# Fitting a nanobody to an isochorismatase

The surface this nanobody covers is mostly β-strand, with hydrophobic side chains lying among polar and charged ones. It belongs to an isochorismatase from Burkholderiaceae, or possibly one domain of it.

Target sequence: MNRVTPIQHSPYTVSVYPIEQEPGLWFATYMIAEYRNGAERIVANVAMRHDTHRSEARARQAARRAGEHAAARLRQQ

Starting nanobody: QLQLVESGGGLVQAGGSMRLSCAASRNIGLYVMGWHRQAPGKQRELVAKIVGEYTKYADSVKGRFTISRDNTKNTVYLQMNSLKVEDTAVYYCAAKGLFSGKSYWGQGTQVTVSS

Predicted structure:
Amino acid sequence: MNRVTPIQHSPYTVSVYPIEQEPGLWFATYMIAEYRNGAERIVANVAMRHDTHRSEARARQAARRAGEHAAARLRQQ
Amino acid sequence: QLQLVESGGGLVQAGGSMRLSCAASRNIGLYVMGWHRQAPGKQRELVAKIVGEYTKYADSVKGRFTISRDNTKNTVYLQMNSLKVEDTAVYYCAAKGLFSGKSYWGQGTQVTVSS
């Protein structure tokens, strides 16, 4: 295992936004922005409505994980 | 830089309605957009915010105020119904970058509700 993944390239970044659906019940949205030609545009906006958690922090963590996974798949295309 | 310009404030009688507008210089889809207010002698408080399809309101305005947006005009609105004297404040448009984390504020518009 000596392959070095190229360090330049990823035009995709992930942002997460937590939503308290009702007191004590959280989910989050993840969003992916593509940065191309000096501009940014949102290319994914996924509300994880069925992946609920007791805390904001856990909802953020779940959405971060899912968003980074999705961004990784976009980078492979 | 994001520039925010509020309009629509003024004097209104209690029980009346008023709509505030906030024109943004860039695509509002990249931001959490919101309205805050500050009454004399009080701390600034969140009134309403919108991001994507999600909205959230202060308890004191639920059922009376509606935040909305028009992405084609890069404009956010605050429809204020059943106004009370307690709603008197300077209202500020605010934006927080979803990716940058940076916050931007308008200069504010005065809303005065007379009895």

Residues are numbered sequentially along each chain, not by an antibody scheme. All structures and binding outcomes here are computed predictions, not laboratory measurements. Each round mutates the working design, the best nanobody so far.

## Round 1

Problem: Characterise the binding outcome of G29Y in CDR1.

Solution: Impaired binding is predicted. Glycine only grazes target I42, and with tyrosine the nanobody has no reliable placement. The loop may lack room for a ring or need glycine's flexibility. The starting design stays.

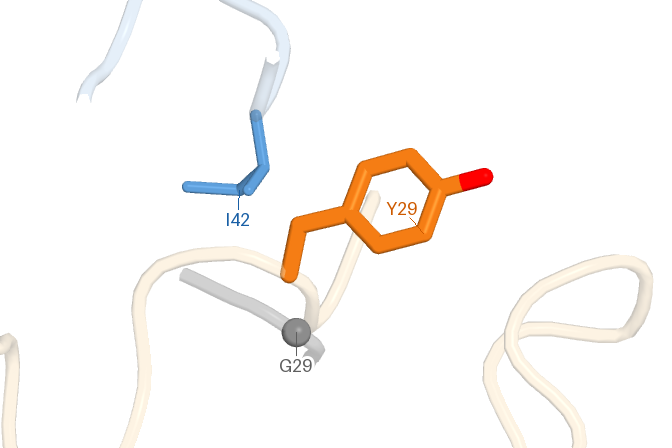
G29Y beside target I42, with the old side chain gray, the new one orange and target residues blue. Here and below, any dashes link polar atoms that lie close in one sampled model; the discussion ignores those that don't recur across predictions.

## Round 2

Problem: Does G52S in CDR2 favour binding or disfavour it?

Solution: It strongly favours predicted binding and enters the working design. Glycine has no steady contact, while serine brushes target N45. Nearby, binder Y54 gains packing and a hydrogen bond with target R49, so serine may act indirectly by settling the loop.

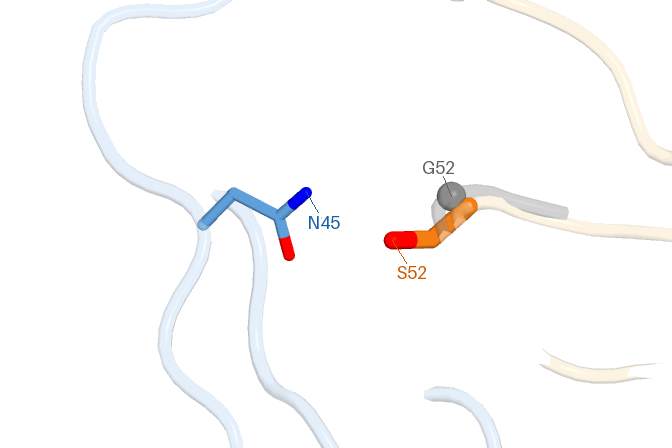
G52S beside target N45.

## Round 3

Problem: Tag the CDR3 variant L98I as better, worse or a tie.

Solution: Far worse, by prediction. Leucine packs against target M31, and its backbone hydrogen-bonds to target S15. Isoleucine leaves the binding mode uncertain, perhaps because branching next to the backbone disturbs that bond. Leucine stays.

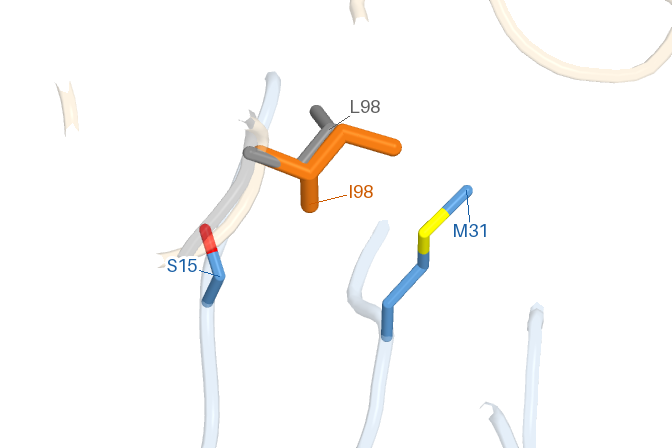
L98I with target S15 and M31.

## Round 4

Problem: What does L98Y do to the strength of the complex?

Solution: It weakens the modelled complex and is dropped. Tyrosine keeps leucine's contacts and adds target Y17, while binder V51 and S52 gain packing. However, target R49 loses its salt bridge to binder E53 and its hydrogen bond to binder Y54, which may outweigh the gains.

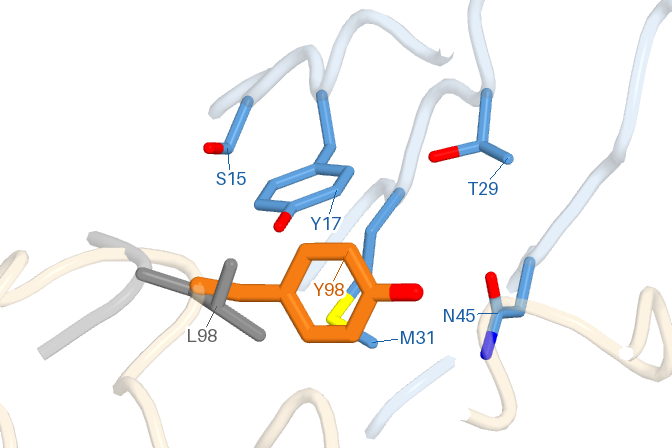
L98Y with target S15, Y17 and M31.

## Round 5

Problem: For binding, is S52L/L98V an upgrade or a downgrade?

Solution: A large predicted downgrade, so neither is kept. The original residues meet target N45, S15 and M31, but the variant finds no convincing fit. Valine branches as isoleucine does and may share its difficulty, though either mutation could be responsible.

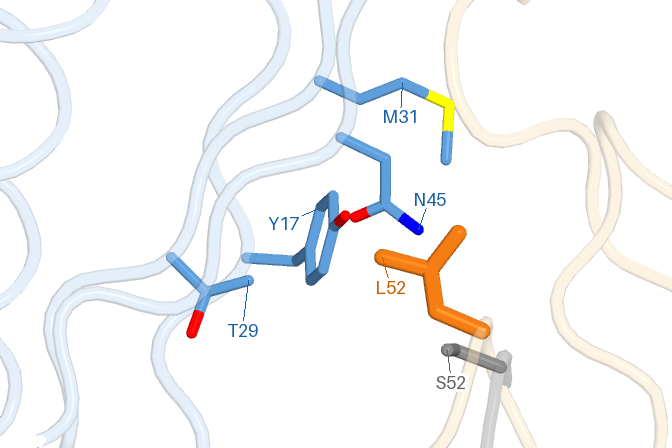
S52L with target Y17, T29, M31 and N45.

## Round 6

Problem: Characterise the binding outcome of Y54L in CDR2.

Solution: Predicted binding is impaired, so tyrosine stays. Its ring lies against target I19, F27, T29 and R49. Leucine keeps the first two and adds target A47, but loses the hydrogen bond to R49, and binder E53 loses its salt bridge. A flat ring probably supports the arginine better.

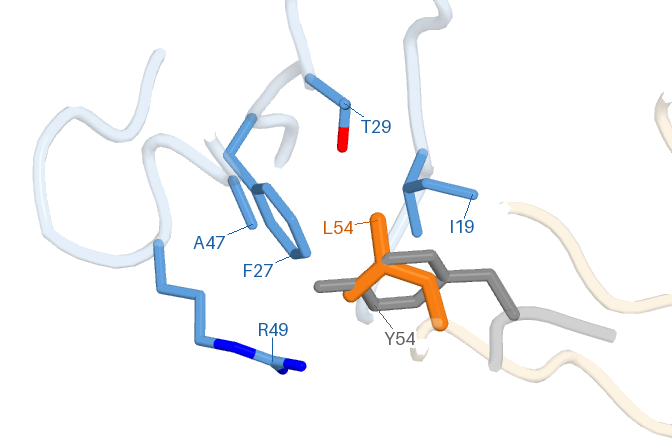
Y54L with target I19, F27, T29, A47 and R49.

## Round 7

Problem: Does E53W in CDR2 favour binding or disfavour it?

Solution: It heavily disfavours binding in the model and is discarded. Glutamate pairs with positively charged target R49, whereas the tryptophan variant cannot be placed reliably. Lost charge, added bulk or both may be the cause.

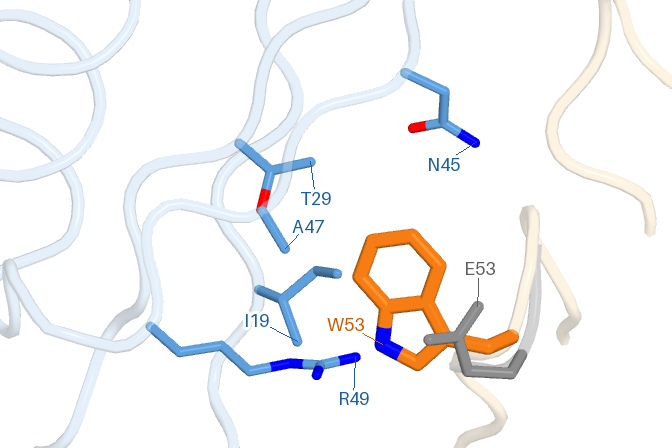
E53W with target N45, A47 and R49.

## Round 8

Problem: Tag V32W/Y54F as better, worse or a tie.

Solution: Better, by prediction, and both join the working design. In CDR1, position 32 trades target Y17 for I19. Phenylalanine at 54 keeps packing against target I19, F27 and R49, exchanges T29 for A47 and gives up the hydrogen bond. Target Y17 loses a hydrogen bond to binder K49 but gains packing from binder S52. A closer nonpolar fit may explain the gain, though this round cannot apportion credit.

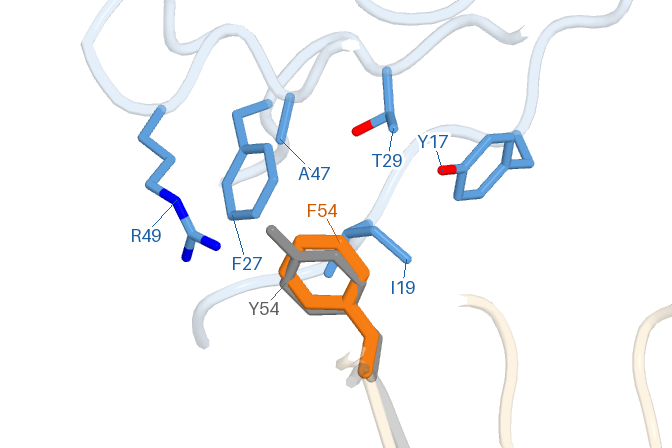
Y54F with target I19, F27, A47 and R49.

## Round 9

Problem: What does V51F in CDR2 do to the strength of the complex?

Solution: It greatly weakens the predicted complex. Valine rests against target Y17, and phenylalanine yields no dependable arrangement, suggesting too little space for a ring. Valine stays.

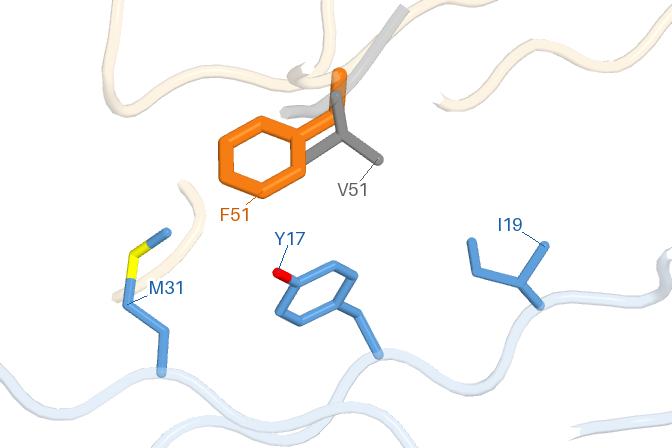
V51F with target Y17, I19 and M31.

## Round 10

Problem: For binding, is F54Q an upgrade or a downgrade?

Solution: A steep computed downgrade, and it is rejected. Phenylalanine covers target I19, F27, A47 and R49, while glutamine leaves the docking unresolved. A flexible polar amide is probably a poor match for this largely hydrophobic patch.

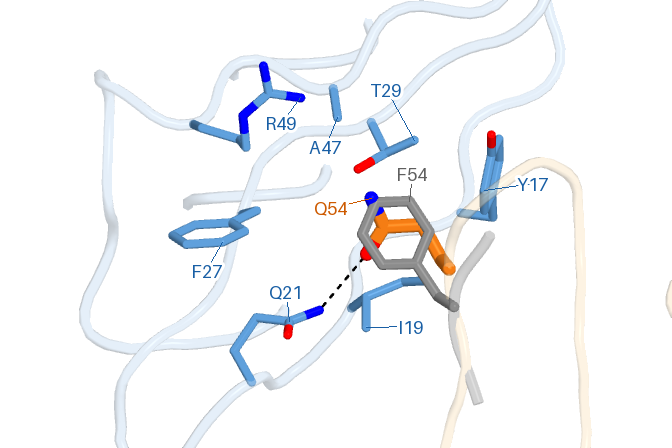
F54Q with target I19, F27, A47 and R49.

## Round 11

Problem: Characterise the binding outcome of F54Y.

Solution: Predicted binding is severely impaired, so phenylalanine stays. Tyrosine regains the hydrogen bond to target R49 but leaves A47. Binder S52 also loses its packing against target Y17, as does binder F99 against target T13. With binder W32 present, one hydroxyl is therefore costly, perhaps because it shifts the nanobody's seating.

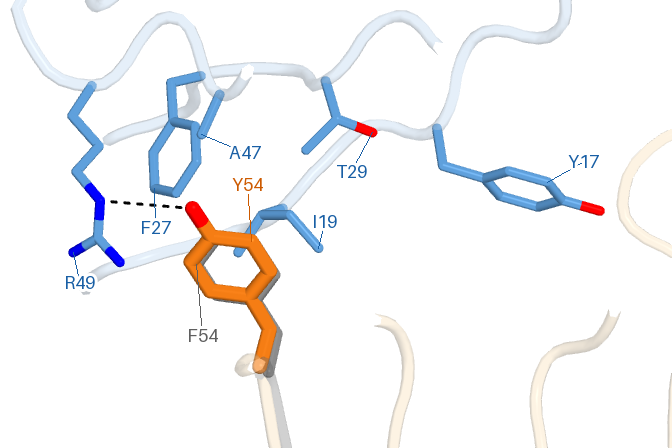
F54Y with target I19, F27, A47 and R49.

## Round 12

Problem: Does V51W favour binding or disfavour it?

Solution: It sharply disfavours predicted binding and is dropped. Valine's contact with target Y17 gives way to an ill-defined complex. As with phenylalanine here, crowding is a likely reason.

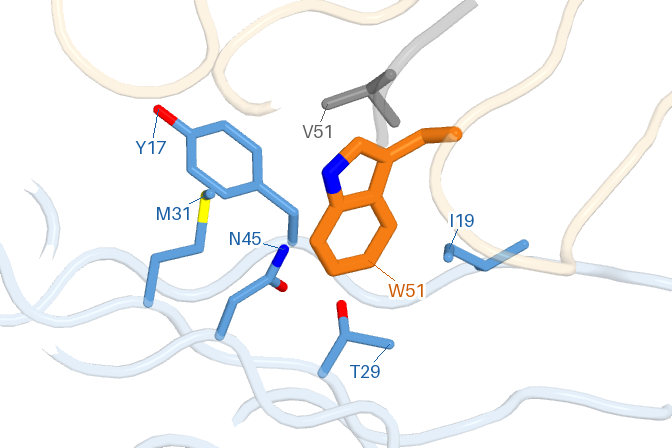
V51W with target Y17, I19 and M31.

## Round 13

Problem: Tag the CDR2 variant S52H/K56R as better, worse or a tie.

Solution: Worse in the model, so neither is kept. Serine by now packs against target Y17 and hydrogen-bonds to target N45. Histidine does both and also reaches target M31. Arginine forms a salt bridge with target E20, where lysine has no steady partner. These added contacts do not explain the decline.

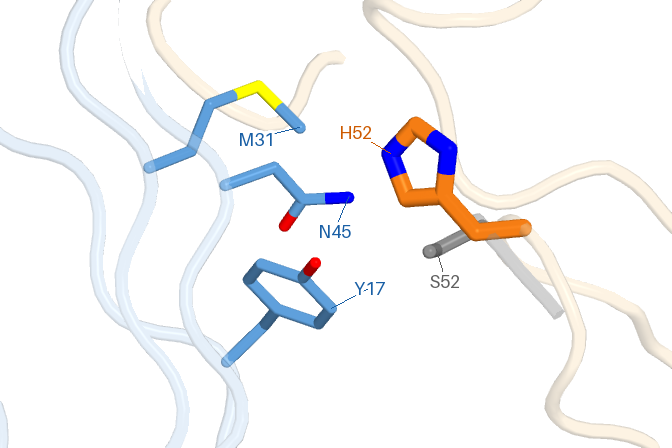
S52H with target Y17, M31 and N45.

## Round 14

Problem: What does S52L/F54Y do to the strength of the complex?

Solution: It is predicted to weaken it greatly, and both are discarded. No trustworthy placement emerges. Leucine cannot make serine's side-chain hydrogen bonds near target N45, but F54Y is already very costly alone, so leucine's share is unknown.

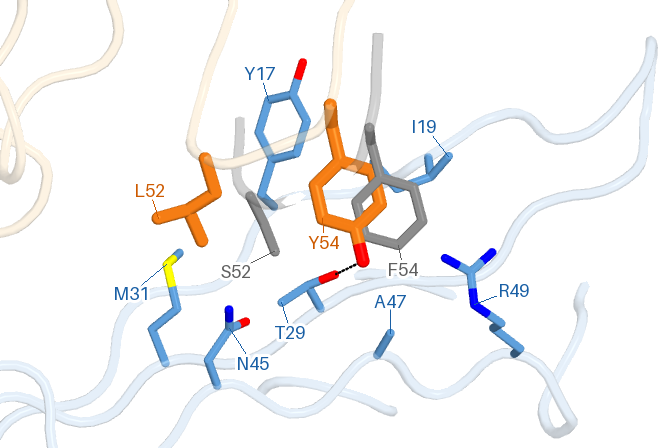
S52L/F54Y with target Y17, I19, N45 and R49.

## Round 15

Problem: For binding, is L98N/F99I in CDR3 an upgrade or a downgrade?

Solution: A major predicted downgrade, leaving the working design unchanged. Binder L98 packs against target Y17 and M31, while binder F99 spans target T13, V14, S15, M31, I32 and A33. The variant has no clear docking, plausibly because a polar residue and a smaller, ringless one cover these strands poorly. Their separate effects are unresolved.

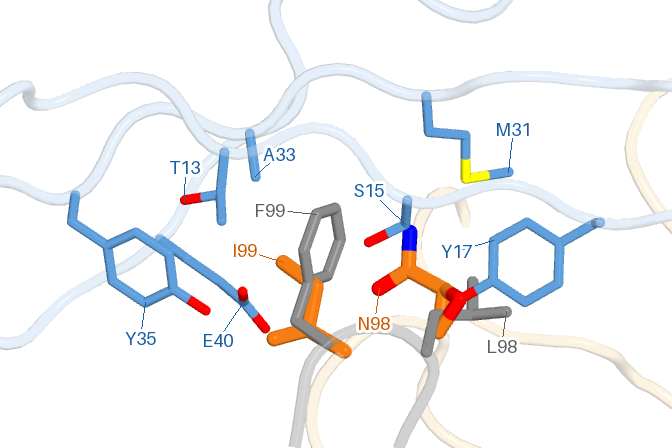
L98N/F99I with target T13, S15, Y17, M31 and A33.

## Round 16

Problem: Characterise the binding outcome of G29E/V51T.

Solution: Badly impaired binding is expected, and neither is kept. Glycine skims target M31 and I42, and valine meets target Y17, but the variant's position is uncertain. Both mutations bring polar groups toward nonpolar contacts, so either might be responsible.

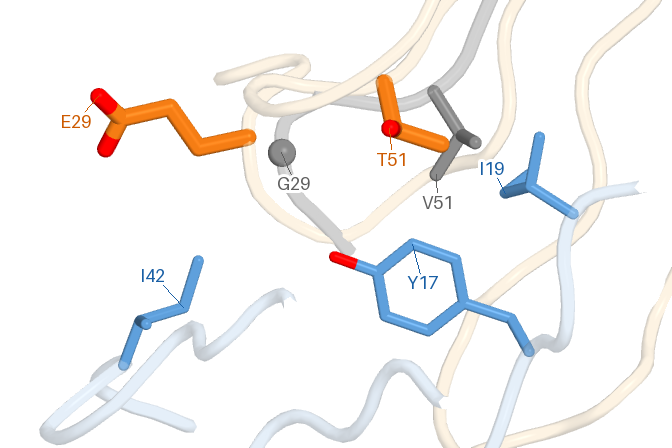
G29E/V51T with target Y17, I19 and I42.

## Round 17

Problem: Does V51I/F54Y favour binding or disfavour it?

Solution: It disfavours predicted binding and is dropped. Isoleucine keeps valine's contact with target Y17, which gains packing from binder W32 and Y54 but loses it from S52. Tyrosine again trades target A47 for a hydrogen bond to R49, and binder F99 leaves target I32. The setback is smaller than with F54Y alone, so isoleucine may partly compensate.

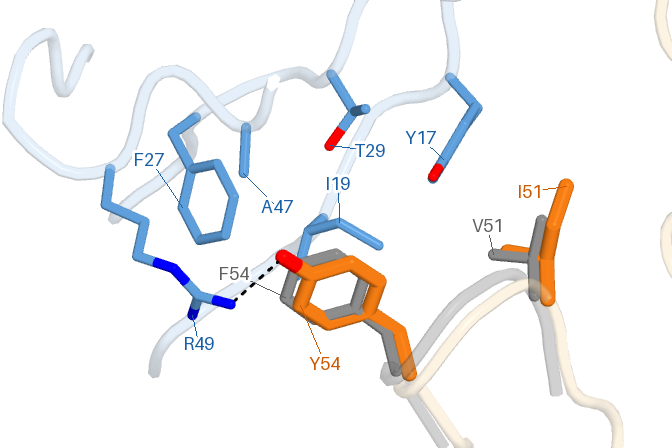
V51I/F54Y with target Y17, I19, F27 and R49.

## Round 18

Problem: Tag the CDR1 variant L30S as better, worse or a tie.

Solution: Better, by prediction, and it joins the working design. Leucine lies against target E40 and I42. Serine keeps the I42 contact and hydrogen-bonds to E40, whose carboxylate probably prefers a hydroxyl to a hydrocarbon neighbour.

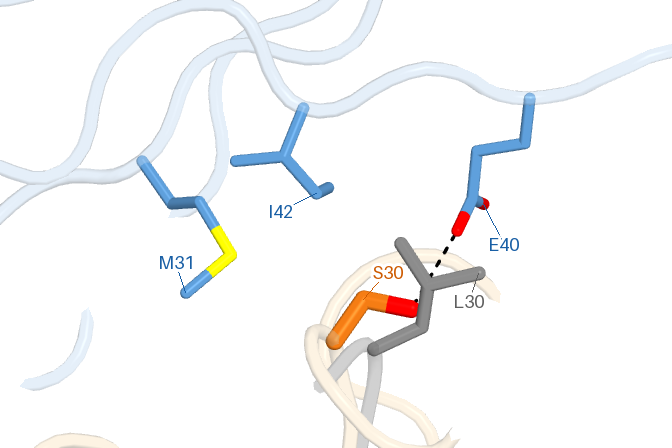
L30S with target M31, E40 and I42.

## What this target wants

The best design carries L30S/V32W/G52S/Y54F and is predicted to bind far better than the start, with a confidently modelled interface.

Final nanobody: QLQLVESGGGLVQAGGSMRLSCAASRNIGSYWMGWHRQAPGKQRELVAKIVSEFTKYADSVKGRFTISRDNTKNTVYLQMNSLKVEDTAVYYCAAKGLFSGKSYWGQGTQVTVSS

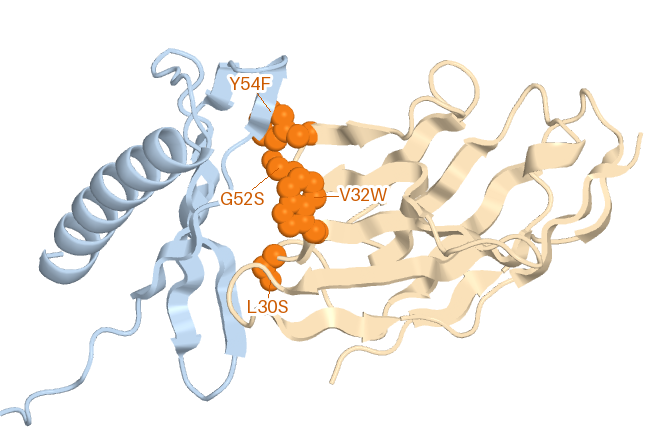
The final complex, with the target pale blue, the binder pale orange and side chains that differ from the start as orange spheres.

The predictions favour two hydrophobic anchors on the binder. F54 covers target I19, F27, A47 and R49. L98 and F99 cover the strands around target M31, with a backbone hydrogen bond from L98 to target S15.

Around these anchors, they favour well-matched polar partners: binder E53 for target R49, binder S52 for target N45 and binder S30 for target E40. A compact aliphatic residue at binder position 51 suits target Y17. Binder W32 meets target I19, though its own benefit is unproven.

On the binder, the predictions argue against aromatic rings at 51, isoleucine or tyrosine at 98, and the tested replacements for G29, E53 and F54, even tyrosine at 54 when W32 is present. Extra contacts alone do not ensure better predicted binding, especially when established ones are lost.